# Fitting a nanobody to the surface of NIF3

The surface covered by this nanobody on NIF3, the NGG1p interacting factor of Gammaproteobacteria, combined two tryptophan-bearing loops, a hydrophobic stretch of strand and a charged helical patch.

Target sequence: MSQIMFVETFRIKVYVIEECVEKVLNAVQRVTNLKYGNYDGVSWCSHPGVERCTPREGSDTWGGSIGEPFFIGSIQIEFSIPRDKELLSKVVEMIFESHPWDEPVISIFESVETRKNGVI

Starting nanobody (VHH, 114 residues): QVQLVESGGGLVQVGGSLRLSCVVSGSISGFPVVGWYRQAPGKRREMVADIYSRRKIEYAGSVKGRFTISRDNAKKTSYLQMNNVKPEDTGVYYCRLLLVYTYWGQGTQVTVSS

The two are predicted to dock like this:
Amino acid sequence: MSQIMFVETFRIKVYVIEECVEKVLNAVQRVTNLKYGNYDGVSWCSHPGVERCTPREGSDTWGGSIGEPFFIGSIQIEFSIPRDKELLSKVVEMIFESHPWDEPVISIFESVETRKNGVI
Amino acid sequence: QVQLVESGGGLVQVGGSLRLSCVVSGSISGFPVVGWYRQAPGKRREMVADIYSRRKIEYAGSVKGRFTISRDNAKKTSYLQMNNVKPEDTGVYYCRLLLVYTYWGQGTQVTVSS
């Protein structure tokens, strides 16, 4: 009989334009298989959302506009890795390398997840 | 209303050079992704180059080292410098601008002749 276990993970959220979702996920998978039980490559992706910001002094905006909000469409990617800080650093490096922005928005949460038989 | 207008297309000899321009009109601000795509008859539109950021520029393998994409944010203009053109570069070239939506220009024909 399988036993439900609680395992420690990092839950990672990253926002990226739709056309680059696969590039980011493929880059992450070069350093981790994203395993969940007998599956690898496991992630969750949202429907398109909208990121919003207002450029201020020092930004290089289209048309030179400062103080006007702009919007860009994006997908939220979520996935988990083991609670391993060295792996986390490698994953974040792959996201920075593959992501279309110079400084992507990445949120990292310490989490507890369920598994059967403790497999992560 | 946002419009993208390509110019600079035409006939060019094999090994020659051509510069395409795309002027964006309308109320758009921020930092859009800008790119150039092309379509040969009977084929899908394919990426030629995209500028995601100052340091993140992507080229199709077939044009890397020969084509250069650039942008002038103040003038709302993007450019594709095509050097050492080959017959396989023949097609309609479209500029692209991405924010919440993808905007396309009408296309400009580039024909490479021997």

Numbering is sequential along each chain and follows no antibody scheme. All structures and binding effects described here came from computation, not experiment.

In the starting complex, the binder's CDR1 and nearby framework surrounded target W62. CDR2 lay against target P100, W101 and D102 and reached the helix bearing target E19, C20 and K23. CDR3 met the target strand around F71 to G73. Each design was made from the working design, the best so far, and compared with it.

## Design 1: positions 31 and 55

Substituting F to K at position 31 and R to Y at position 55 was predicted to render the binder far less potent at binding the target. Binder F31, in CDR1, had rested against target D60, while binder R55, in CDR2, only grazed target D102. The variant could not be placed reliably, so its contacts offered no explanation. The starting sequence remained the working design.

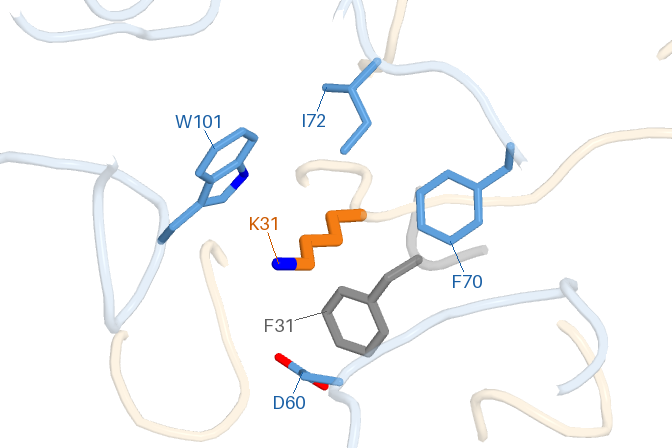
F to K at binder position 31, with the old side chain in gray, the new one in orange, and target D60, F70, I72 and W101 in blue. These views use one predicted model apiece and draw its polar contacts as dashes; a bond that most other predictions lack is treated as absent in the text.

## Design 2: positions 31 and 56

Given F to E at position 31 and K to L at position 56, predicted binding dropped sharply. Binder K56, in CDR2, had lain against target P100 and hydrogen-bonded to the backbone of target F96 and H99. A leucine side chain cannot make such bonds, and glutamate at 31 might be repelled by target D60. No dependable complex emerged to test either idea, and both substitutions were discarded.

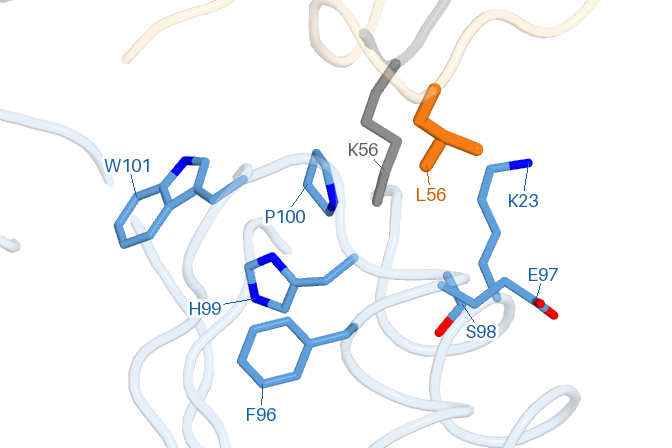
K to L at binder position 56, with target K23 and F96 through W101.

## Design 3: position 99

For the variant with L to M at position 99, computed binding improved. This CDR3 residue kept its backbone hydrogen bond to target G73 and now also packed against target F70. Elsewhere, binder F31 gained contact with target P55, while binder R54 stopped packing against target D60. The flexible, unbranched methionine probably reached the aromatic ring more easily than leucine. M99 entered the working design.

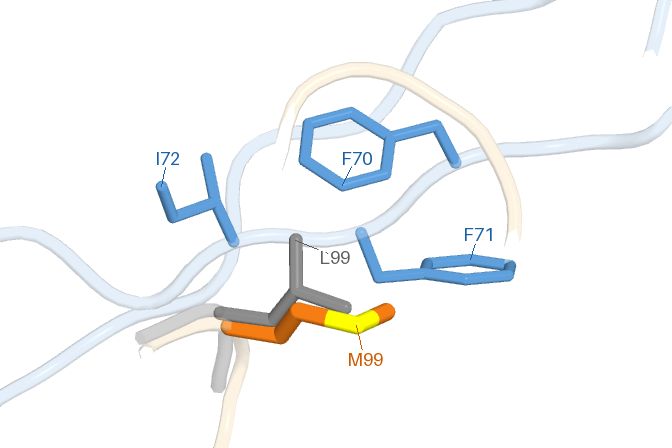
L to M at binder position 99, beside target F70, F71 and I72.

## Design 4: positions 53 and 55

Together, S to D at position 53 and R to N at position 55 were predicted to make the binder more potent. Binder S53 had hydrogen-bonded to target D102 and the backbone of target P100. D53 instead packed against target W101 and D102 and bonded to the latter's backbone, despite their like charges. Binder N55 only brushed D102, where R55 had packed in the working design.

Binder K56 also gained contact with target W101, and binder Y52 lost its hydrogen bond to target E19. A closer fit to the loop may have outweighed the repulsion, though neither substitution could be credited alone. Both were kept.

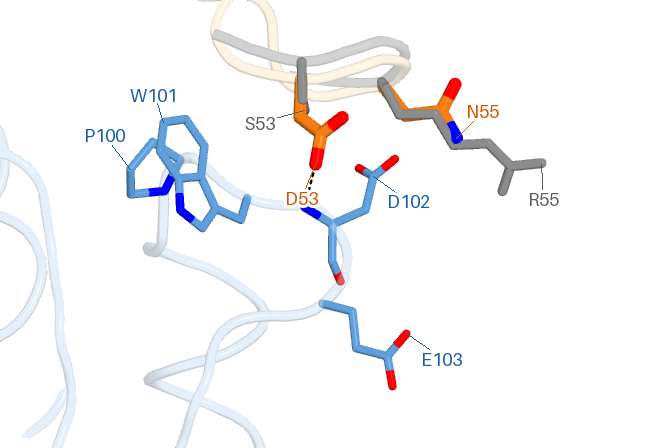
S to D at binder position 53 and R to N at position 55, with target P100 through E103.

## Design 5: positions 32 and 52

With P to E at position 32 and Y to I at position 52, modelled binding fell steeply. Binder P32 had packed against target W62, and binder Y52 against target I17, C20, P100 and W101. No convincing arrangement was found for the variant. Losing either the rigid proline or the broad aromatic ring could have been responsible, and the pair was dropped.

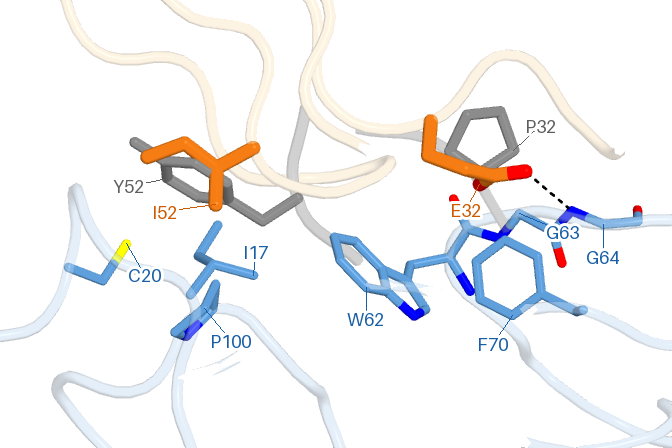
Y to I at binder position 52 and P to E at position 32, with target I17, C20, W62 and P100.

## Design 6: position 54

For R to M at position 54, binding was expected to deteriorate. Binder R54 had scarcely reached target D102, whereas methionine packed against it. Binder F31 gained contact with target S59, and binder K56 exchanged a hydrogen bond to the backbone of target E97 for one to that of W101. The added packing perhaps failed to repay the loss of positive charge near an acidic loop. R54 stayed.

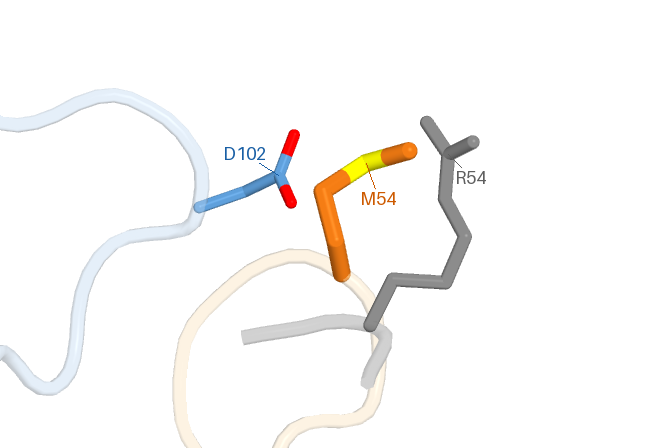
R to M at binder position 54, beside target D102.

## Design 7: positions 50 and 52

Substituting D to R at position 50 and Y to F at position 52 left the binder much less potent in the prediction. Binder D50 had sat near the like-charged target E19, so arginine might have seemed a natural partner, but the variant had no trustworthy binding position. Arginine's bulk or the loss of the tyrosine hydroxyl may have disturbed CDR2. Neither substitution was retained.

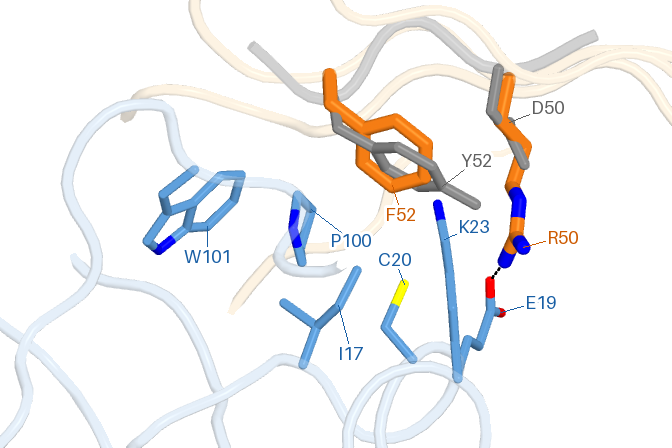
Y to F at binder position 52 and D to R at position 50, with target I17, E19, C20, K23, P100 and W101.

## Design 8: positions 31 and 53

Given F to K at position 31 and D to S at position 53, computed binding dropped greatly. Binder F31 had by now packed against target P55, T61 and F70, whereas lysine lay against target D60. Binder S53 recovered its earlier hydrogen bonds, and binder R71 gained a salt bridge to D60. Lost aromatic packing was a plausible cause, although the serine could have contributed. The working design was unchanged.

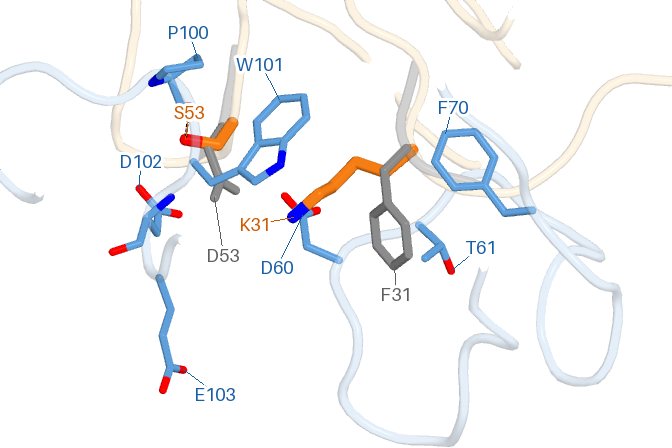
F to K at binder position 31 and D to S at position 53, with target D60, T61, F70 and P100 through E103.

## Design 9: positions 32 and 34

For the variant with P to Y at position 32 and V to I at position 34, predicted binding deteriorated severely. Both original CDR1 residues had packed against target W62. Larger side chains may have crowded the tryptophan, but the new complex was too uncertain to show this. Both substitutions were set aside.

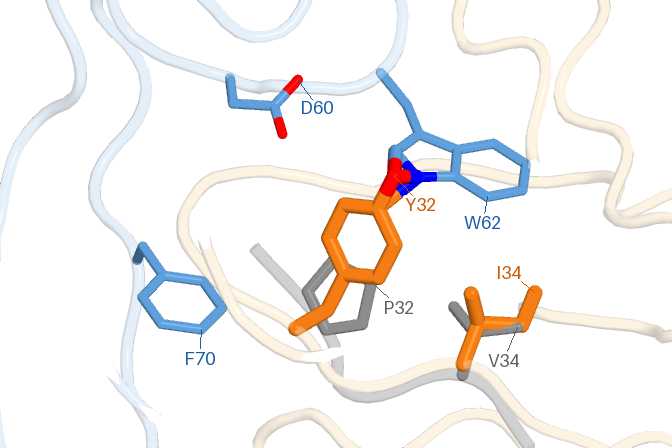
P to Y at binder position 32 and V to I at position 34, with target D60, W62 and F70.

## Design 10: positions 32 and 52

Combining P to L at position 32 with Y to F at position 52 was expected to render the binder far less potent. No reliable contacts could be assigned. Leucine lacks the backbone constraint that proline supplied beside target W62, and phenylalanine lacks the hydroxyl that tyrosine carried near the target helix. Either loss might have mattered, and neither substitution was kept.

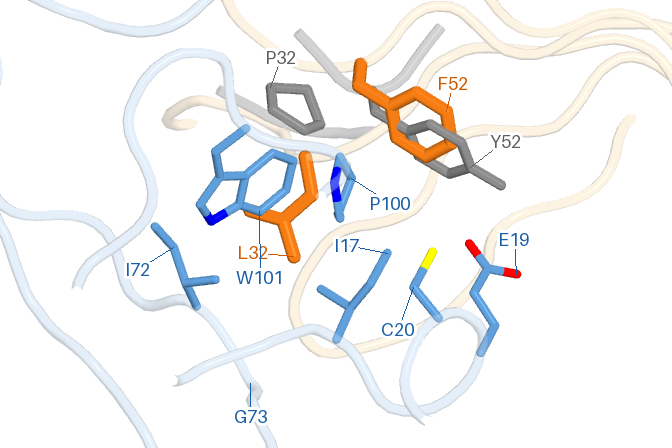
Y to F at binder position 52 and P to L at position 32, with target I17, E19, C20, I72, P100 and W101.

## Design 11: positions 32 and 50

With P to L at position 32 and D to G at position 50, modelled binding fell sharply. Glycine removed a negative charge near target E19, yet the variant could not be positioned with confidence. Every design replacing binder P32 had fared badly, suggesting that it shaped CDR1 around target W62, although it was never changed alone. The pair was rejected.

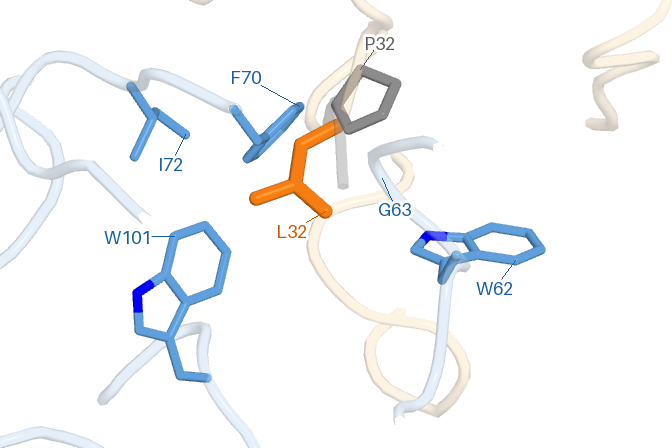
P to L at binder position 32, with target W62, G63, F70, I72 and W101.

## Design 12: position 96

For R to E at position 96, computed binding deteriorated greatly. Binder R96, in CDR3, had formed a salt bridge with target E19, and glutamate put a like charge there instead. Turning attraction into repulsion probably explained the loss, despite a new hydrogen bond from binder Y37 to E19. R96 was retained.

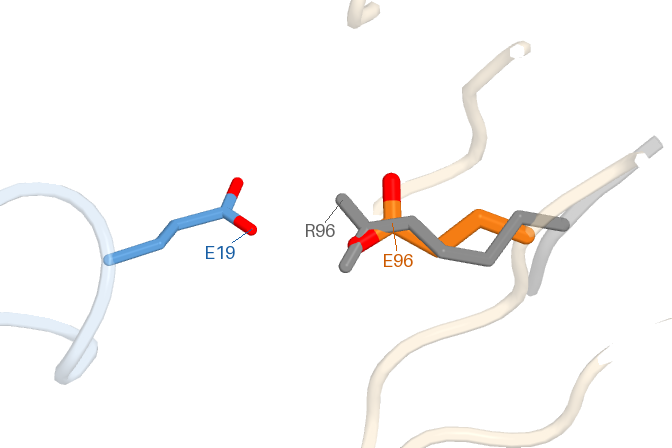
R to E at binder position 96, beside target E19.

## Design 13: position 29

Substituting S to N at position 29 was predicted to leave the binder much less potent. Binder S29, in CDR1, had only skimmed the surface, whereas asparagine packed against target S65 and E68 and hydrogen-bonded to their backbone. However, binder F31 lost its packing against target P55 and T61, and binder N73 its bond to the backbone of target D60. The new contacts seemed to displace more valuable ones, and S29 stayed.

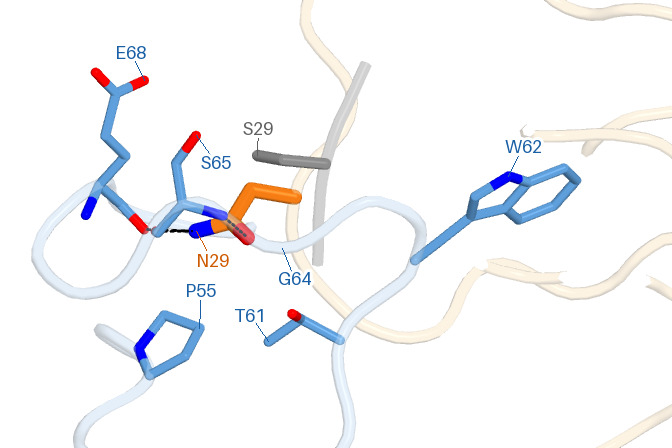
S to N at binder position 29, with target P55, T61, W62, G64, S65 and E68.

## Design 14: position 52

Given Y to K at position 52, predicted binding dropped steeply. Lysine still packed against target I17, C20 and P100 and added a salt bridge to target E19. It lacked tyrosine's contact with target W101, however, and binder F31 lost its packing against target P55. A charge pair apparently could not replace a ring in this largely nonpolar patch. Y52 remained.

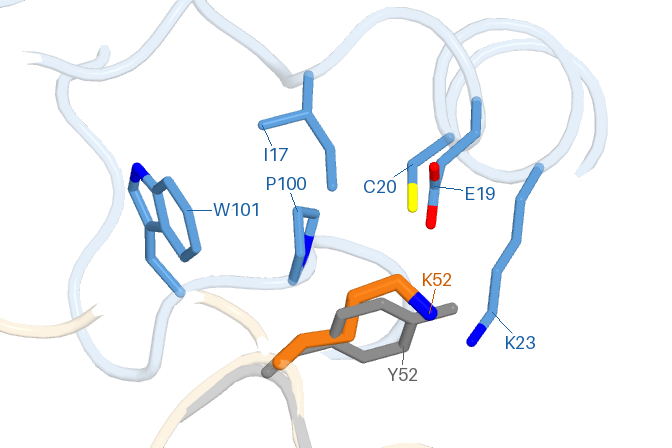
Y to K at binder position 52, with target I17, E19, C20, K23, P100 and W101.

## Design 15: position 30

For G to N at position 30, binding was expected to worsen severely. Binder G30 had shared a backbone hydrogen bond with target W62, and the variant yielded no credible complex. Glycine readily adopts backbone angles that most residues resist and takes up little room, and CDR1 may have needed either property. G30 was kept.

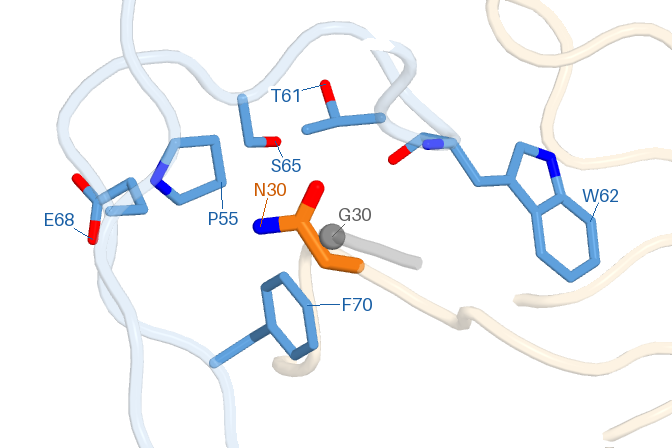
G to N at binder position 30, with target P55, T61, W62, S65, E68 and F70.

## Design 16: position 53

Changing D to N at position 53 made the modelled binder far less potent. Asparagine removed the like charge beside target D102 but only grazed the loop, giving up aspartate's packing and its hydrogen bond to the D102 backbone. Binder N55 gained a bond to D102, while binder K56 lost one to the backbone of target E97. Aspartate was perhaps the better hydrogen-bond acceptor here, and it stayed.

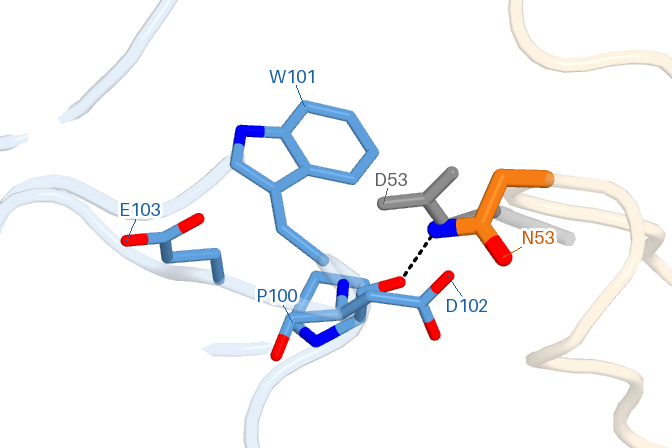
D to N at binder position 53, with target P100 through E103.

## Design 17: positions 28 and 97

With I to V at position 28 and L to I at position 97, predicted binding rose. Binder residue 28, in CDR1, still packed against target W62, and residue 97, in CDR3, still made only glancing contact with it. Binder F31 gained packing against target S59. A subtle repacking was possible, but the contacts did not clearly explain the gain. Both substitutions joined the working design.

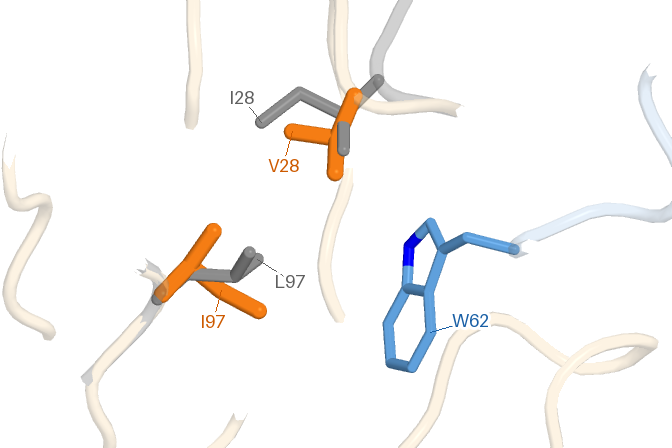
I to V at binder position 28 and L to I at position 97, around target W62.

## Design 18: positions 28 and 96

For the variant with V to I at position 28 and R to G at position 96, computed binding deteriorated sharply. Binder V28 had packed against target W62, and binder R96 had paired with target E19. The variant's placement was uncertain. Since earlier working designs had carried I28, and design 12 had shown position 96 to be sensitive, the lost salt bridge was the likelier cause. Neither substitution was adopted.

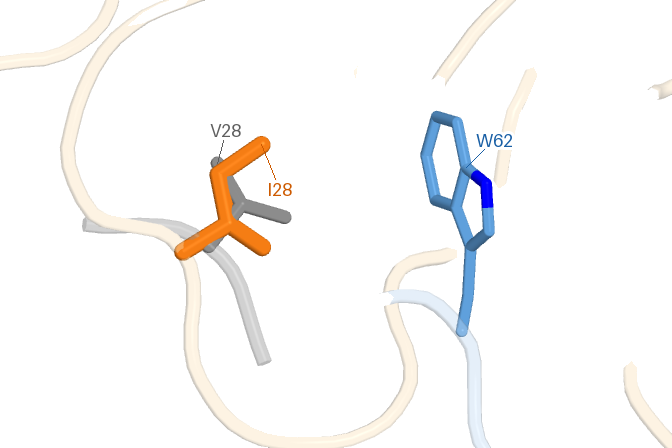
V to I at binder position 28, beside target W62.

## What the target wants from a binder

Design 17 was the best overall and was predicted to bind far better than the starting nanobody. It carried I to V at position 28, S to D at 53, R to N at 55, L to I at 97 and L to M at 99.

Final sequence: QVQLVESGGGLVQVGGSLRLSCVVSGSVSGFPVVGWYRQAPGKRREMVADIYDRNKIEYAGSVKGRFTISRDNAKKTSYLQMNNVKPEDTGVYYCRILMVYTYWGQGTQVTVSS

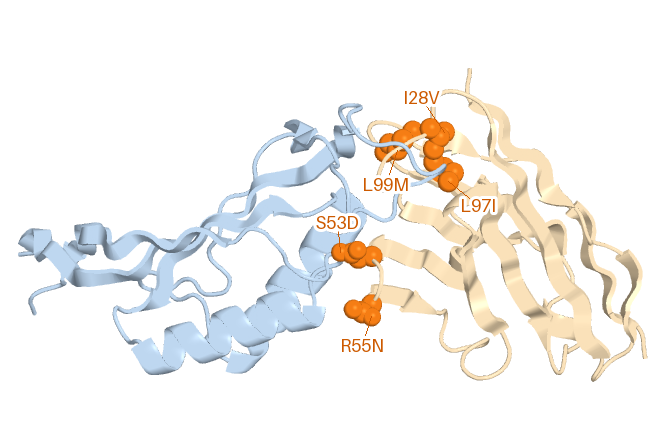
The whole final complex, with the target in pale blue, the binder in pale orange and the side chains that differ from the start as orange spheres.

The predictions favored a snug enclosure for target W62, built from binder V24, V28, P32 and V34 with framework R71, N73 and K76. Beside it, they favored glycine at binder position 30 and an aromatic F31 lying against target P55, T61 and F70, though F31 was never changed alone.

In CDR2, the preferred binder had an aromatic Y52 between the target's helix and loop, D53 and K56 hydrogen-bonding to the target backbone, and a positive R54. In CDR3, it had a positive R96 opposite target E19 and hydrophobic M99 and V100 along the strand.

The predictions disfavored asparagine at binder positions 29, 30 and 53, and every design that put a charge at 31 or replaced P32, Y52 or R96, although many of these carried a second substitution. An added salt bridge or hydrogen bond did not ensure better predicted binding, particularly when existing packing was lost along the way.